The target is a STAS domain-containing protein from Streptomyces: MDRENIGSATPARLRVEVRTVDEEIELLAPVGELDHHTSELLRAPLDDALEAGRSRLVVDCSGLEFCDSTGLNVLLGARLGAEAAGGGVHLVGMRPAVARVFQITGADAVFTVHETLATALPA

The starting design is a helical minibinder of 66 residues: SREARLEFIRLFIEEFFGFKSLRMVRLFKKAMEERLKKTKDPDEREEAEFAIKLYEKHEKKLEAAQ

Here is the predicted structure of the unmutated complex.
Amino acid sequence: MDRENIGSATPARLRVEVRTVDEEIELLAPVGELDHHTSELLRAPLDDALEAGRSRLVVDCSGLEFCDSTGLNVLLGARLGAEAAGGGVHLVGMRPAVARVFQITGADAVFTVHETLATALPA
Amino acid sequence: SREARLEFIRLFIEEFFGFKSLRMVRLFKKAMEERLKKTKDPDEREEAEFAIKLYEKHEKKLEAAQ
């Protein structure tokens, strides 16, 4: 169990599954709603991955139902950190509602975006 | 509606601006300028132009504060 909100009095509307792919790459899969109430649940494991020496952060957005401006800022912070480490942030499988947020801001051109996880990971 | 779409964009980008450096505002403005060069869809063009104006306003505010 790698969910930080286990035992919370109020169930979180976001959970984040984390897998270390290799020494360079961390895979994070937020499931649910990413907003000002839940953003720490994604920010913390992104920061932990960078501290552990990962430089490529792959965020599987296929289970992400919602993303507000705070959620977008969490991802931008991760991008800055990953690029400073010589890598970057890769976003995968955004649903239409989240993709819309990225489109209206221009964020879809600021991040590396993939339709499938296979294109974001090594062969 | 058009009015509802543009109001959503305005509110989202204005909240988003509260966390951005001049460098990031310029990055997002450039992204929307490039979008405008490529898209032919009238709604997408209008939204990009609207976002660019919002980013320009914030950019000028940040430049004046330097």

The target's site comprises a helical stretch from Ser69 to Arg79, the loop residues Cys67 and Asp68 before it, and a largely helical stretch from Arg100 to Val110, broken by a loop at Gly106. Below, residues numbered 67 or higher are the target's, and lower numbers are the binder's. All structures and binding effects come from computation rather than measurement.

The starting design is the first lead, and edits are carried forward only when they improve on the current lead.

## Design 1: positions 12 and 55

The edits are Phe12Val and Tyr55Phe. Phe12, in helix 1, rests against Asp68, Ser69, Val101, Ile104 and Thr105; Tyr55, in helix 3, hydrogen-bonds to the Thr105 backbone. Following these edits, the target is predicted to be bound far worse than by the current lead. Val12 reaches only Ile104, and Phe55 touches Thr105 but lacks the bonding hydroxyl. Either loss could be responsible.

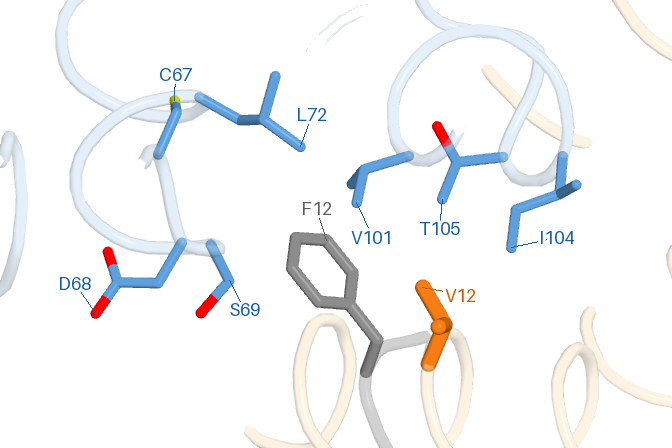
Phe12Val near Ser69, Val101, Ile104 and Thr105, with the old side chain gray, the new one orange and target residues blue. These views use one predicted model apiece and draw its polar contacts as dashes; the text counts only contacts that most of the models share.

## Design 2: positions 27 and 28

Leu27Phe and Phe28Met alter helix 2, where Leu27 touches Val110 and Phe28 spans Leu76, Thr105, Gly106, Ala107 and Val110. Set against the current lead, the variant shows far inferior computed binding. Phe27 keeps Val110, but Met28 loses Leu76 and Thr105. A flexible chain may bridge the two target stretches less well than a broad ring.

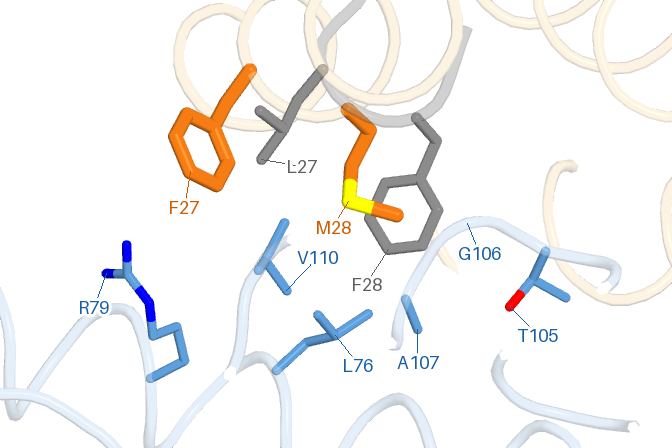
Phe28Met and Leu27Phe near Leu76, Gly106, Ala107 and Val110.

## Design 3: positions 16 and 27

Phe16Gln replaces a helix 1 ring lying against Ser69, Leu72, Asn73, Leu76 and Thr105, while Leu27Asp replaces the leucine beside Val110. The binder is predicted to be far less able to bind the target. Gln16 retains only Asn73, and Asp27 trades Val110 for a salt bridge with Arg79. That ion pair apparently cannot repay the lost nonpolar packing.

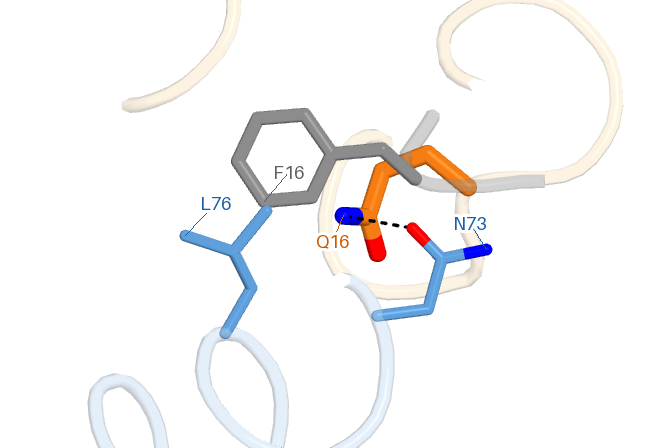
Phe16Gln near Asn73 and Leu76, with the old binder laid onto the new pose.

## Design 4: positions 44 and 47

Glu44Arg and Glu47Lys reverse two charges in helix 3. Glu44 grazes Gln103, and Glu47 forms a salt bridge with Arg100. After these edits, the target is expected to be bound far more weakly than by the current lead. Neither new side chain makes a lasting contact. The likely cost is replacing Arg100's partner with a charge that repels it.

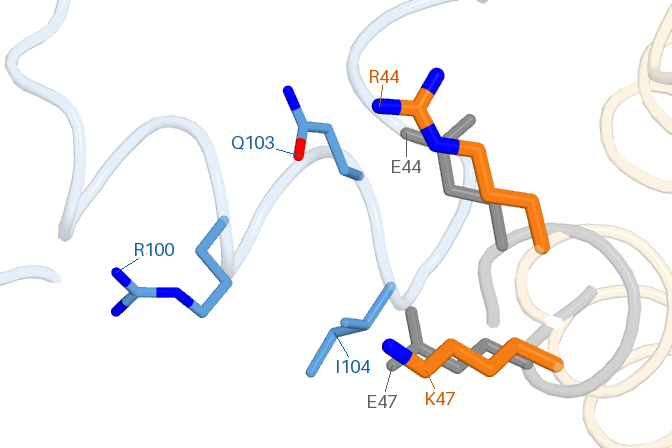
Glu47Lys and Glu44Arg near Arg100, Gln103 and Ile104.

## Design 5: positions 35 and 44

The edits are Arg35Ala and Glu44Met. Arg35, in helix 2, hydrogen-bonds to the Gln103 backbone and pairs with Asp108; Glu44 brushes Gln103. Compared with the current lead, modelled binding is about the same. Ala35 gives up both interactions, and Met44 remains marginal. Polar contacts can add little when water competes for them, as may happen here.

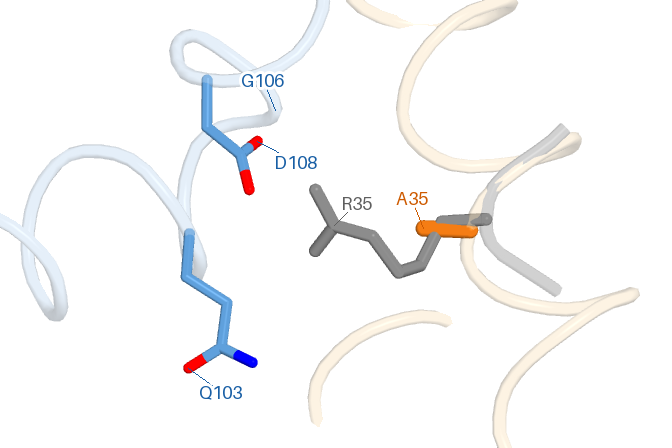
Arg35Ala near Gln103, Gly106 and Asp108.

## Design 6: positions 5 and 20

Arg5Lys changes a helix 1 residue close to the like-charged Arg100. Lys20Pro replaces a loop residue that hydrogen-bonds to Asn73 and touches Leu76. The variant is predicted to be less able to bind the target. Lys5 scarcely meets Arg100, Pro20 only grazes Asn73, and Phe19 loses Asn73. Proline's restricted backbone may distort the loop, though its effect is not isolated.

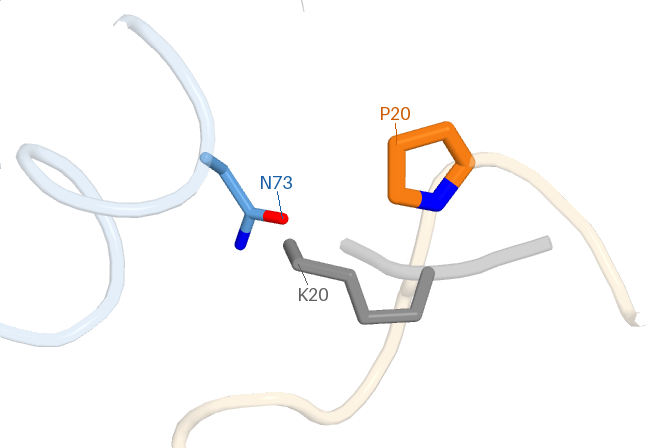
Lys20Pro near Asn73, with the old binder laid onto the new pose.

## Design 7: positions 12 and 47

Phe12Leu replaces the ring reaching from Asp68 to Thr105, and Glu47Asp shortens Arg100's partner. With these edits, the target is predicted to be bound worse than by the current lead. Leu12 keeps Val101, Ile104 and Thr105 but misses Asp68 and Ser69, while Asp47 loses the salt bridge. Both preserve chemical character, so reach is the probable shortfall.

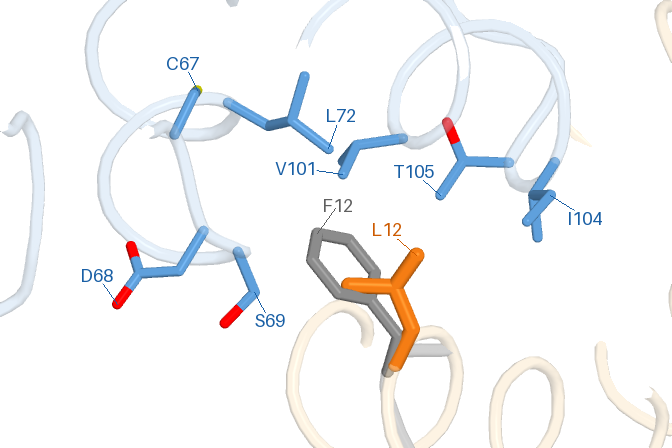
Phe12Leu near Asp68, Ser69, Val101, Ile104 and Thr105.

## Design 8: positions 13 and 32

The edits are Ile13Leu and Met32Gln. Ile13, in helix 1, skims Ile104 and Thr105; Met32, in helix 2, lies on Thr105 and Gly106. Against the current lead, computed binding is essentially indistinguishable. Leu13 settles on Thr105, and Gln32 keeps methionine's contacts while hydrogen-bonding to the backbone of Gln103 and Ile104. The new bonds may merely offset the cost of shedding water.

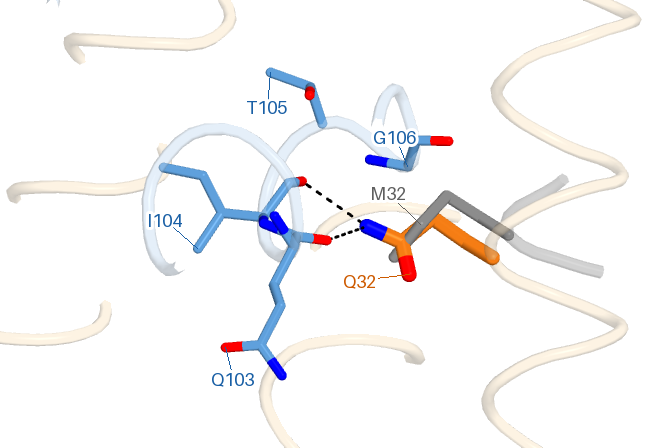
Met32Gln near Gln103, Ile104, Thr105 and Gly106.

## Design 9: positions 5 and 23

Arg5Glu reverses the charge facing Arg100, and Arg23His replaces a helix 2 residue in slight contact with Leu80. The binder is predicted to be better able to bind the target, and this design becomes the current lead. Glu5 forms a salt bridge with Arg100, although Arg2 now lies near that arginine too; His23 makes no steady contact. Charge pairing may contribute, but neither edit can be credited alone.

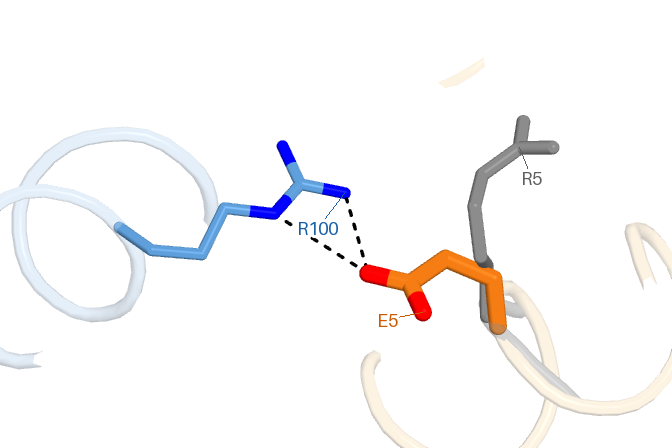
Arg5Glu near Arg100.

## Design 10: positions 15 and 20

The edits are Glu15Asp and Lys20Leu. Glu15, in helix 1, rests on Ser69, and Lys20 hydrogen-bonds to Asn73. Following these edits, the target is predicted to be bound better, so both join the current lead. Asp15 adds a hydrogen bond to Ser69, while Leu20 gives up Asn73 and only brushes Leu76. Phe19 now meets Ser69, Thr70 and Asn73, though Phe16 loses Asn73 and Thr105. The gain may reflect a better fit around Ser69.

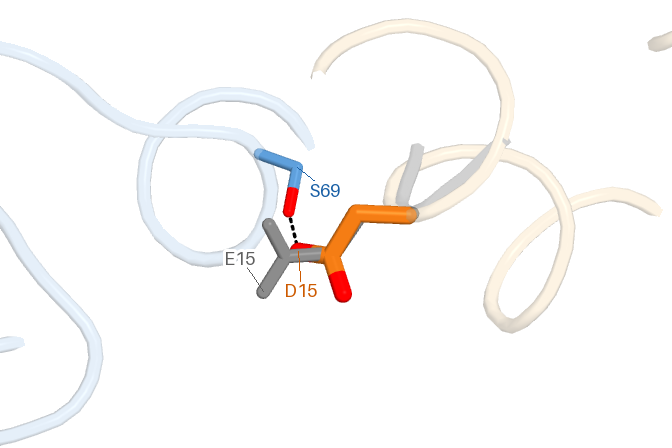
Glu15Asp near Ser69.

## Design 11: positions 9 and 13

Ile9Val trims a helix 1 residue touching Ile104, and Ile13Leu reshapes one skimming Ile104 and Thr105. Set beside the current lead, the variant has comparable modelled binding. Val9 keeps Ile104, and Leu13 leans on Thr105, so both positions seem to accept similar aliphatic chains. Asp15 loses its hydrogen bond without evident penalty, which cautions against crediting that bond for the earlier gain.

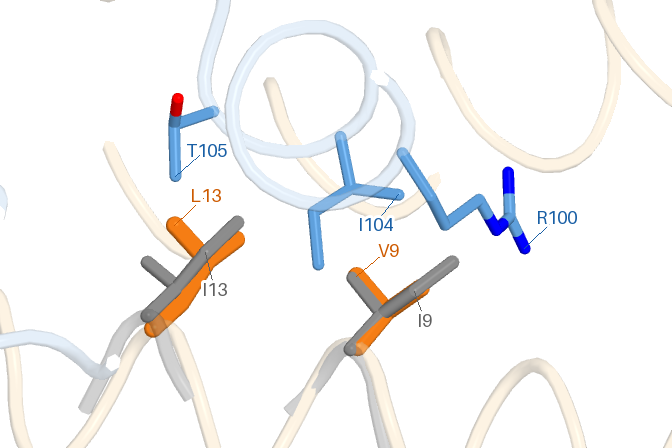
Ile9Val and Ile13Leu near Arg100, Ile104 and Thr105.

## Design 12: positions 16 and 19

Phe16Ile and Phe19Leu replace two helix 1 rings. Phe16 touches Ser69, Leu72 and Leu76; Phe19 covers Ser69, Thr70 and Asn73. The variant is expected to be far less able to bind the target. Ile16 gains Thr105 but loses Leu76, and Leu19 keeps only Asn73. Smaller chains, however hydrophobic, probably cover too little of this target helix.

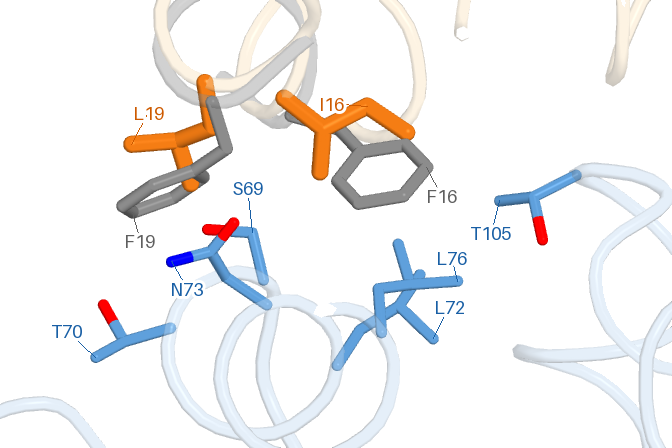
Phe16Ile and Phe19Leu near Ser69, Thr70, Leu72, Asn73 and Leu76.

## Design 13: positions 5 and 32

Glu5Arg restores arginine in place of the glutamate paired with Arg100, and Met32Leu changes the residue on Thr105 and Gly106. After these edits, the target is predicted to be bound about as well as by the current lead. Leu32 keeps both contacts, while Arg5 again faces a like charge. Unless leucine compensates, the Glu5 salt bridge matters little, leaving the gain in design 9 unexplained.

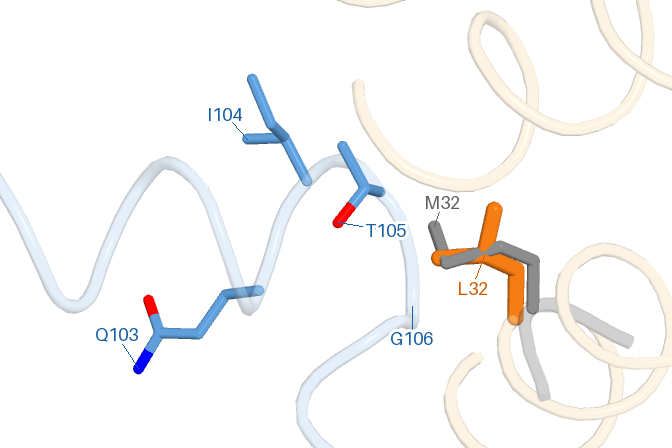
Met32Leu near Gln103, Ile104, Thr105 and Gly106.

## Design 14: positions 14 and 39

Glu14Lys, in helix 1, and Thr39Ser, in a loop, alter residues without steady target contacts. In comparison with the current lead, computed binding is about equal. Neither replacement engages the target, which probably explains why even a charge reversal passes unnoticed.

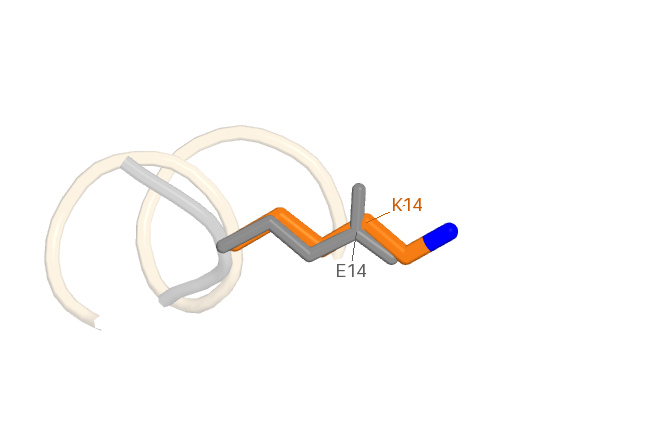
Glu14Lys, with no target residue close enough to be drawn.

## Design 15: positions 16 and 28

The edits are Phe16Tyr and Phe28Ile. Phe16 contacts Ser69, Leu72 and Leu76; Phe28 contacts Leu76, Gly106, Ala107 and Val110. The binder is predicted to be far less able to bind the target. Tyr16 touches Leu72 and Thr105, Ile28 only Gly106, and neither reaches Leu76. An ill-fitting hydroxyl, the missing ring at 28, or both may be at fault.

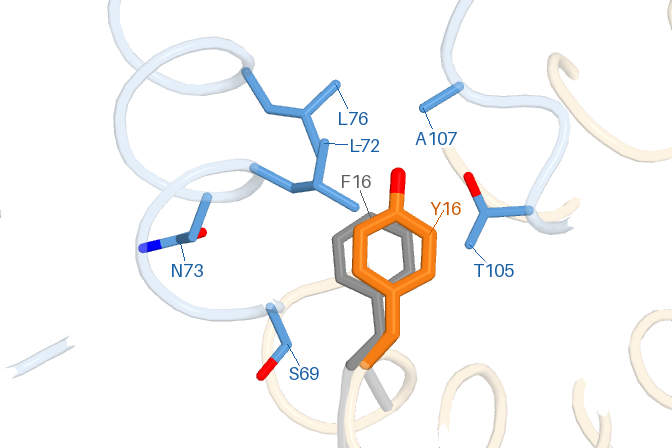
Phe16Tyr near Ser69, Leu72, Asn73, Leu76 and Thr105.

## Design 16: positions 17 and 32

Phe17Ala removes a helix 1 ring with no lasting target contact, and Met32Leu again replaces the methionine on Thr105 and Gly106. With these edits, the target is expected to be bound much as by the current lead. Ala17 stays clear of the target, and Leu32 preserves both contacts. A ring outside the interface appears dispensable here.

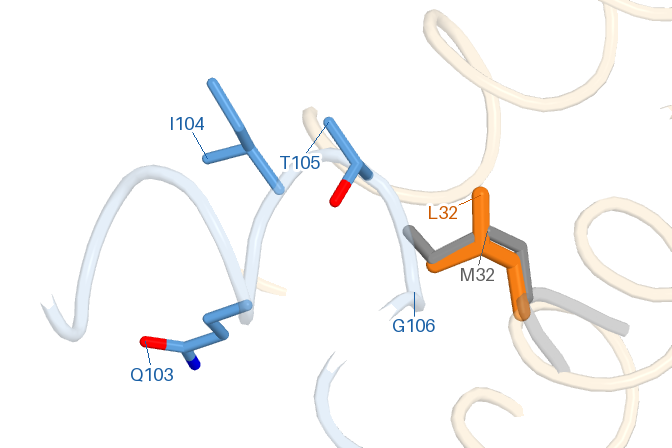
Met32Leu beside Gln103, Ile104, Thr105 and Gly106.

## The resulting binder

The best is design 10, carrying Arg5Glu, Glu15Asp, Lys20Leu and Arg23His: SREAELEFIRLFIEDFFGFLSLHMVRLFKKAMEERLKKTKDPDEREEAEFAIKLYEKHEKKLEAAQ

It is predicted to bind far better than the starting design, with a confidently modelled interface.

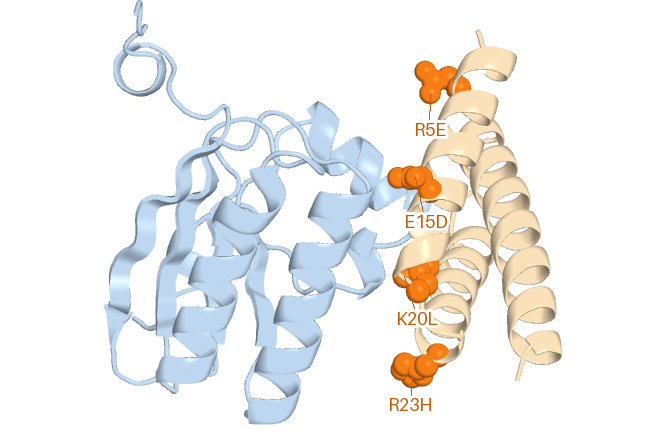
The final complex, with the target pale blue, the binder pale orange and side chains that differ from the start as orange spheres.

The predictions favor a core of phenylalanines: Phe12 reaching from Asp68 and Ser69 to Val101, Ile104 and Thr105, Phe16 on Leu72 and Leu76, and Phe28 bridging Leu76 and the Gly106 to Val110 stretch. Every design replacing one fares worse, although always alongside a second edit. They also favor glutamate at 47, long enough to reach Arg100, and, less certainly, keeping Phe19, Leu27 and Tyr55. Asp15 with Leu20, and Glu5 with His23, help as pairs. Positions 9 and 13 accept similar aliphatic chains, 32 takes methionine, leucine or glutamine, and 14, 17, 35 and 39 appear tolerant.

The changes to avoid, by these predictions, are smaller or more polar side chains in the aromatic core, a short or positive residue at 47, and probably proline at 20. This target appears to reward well-fitted nonpolar coverage more reliably than extra hydrogen bonds or salt bridges.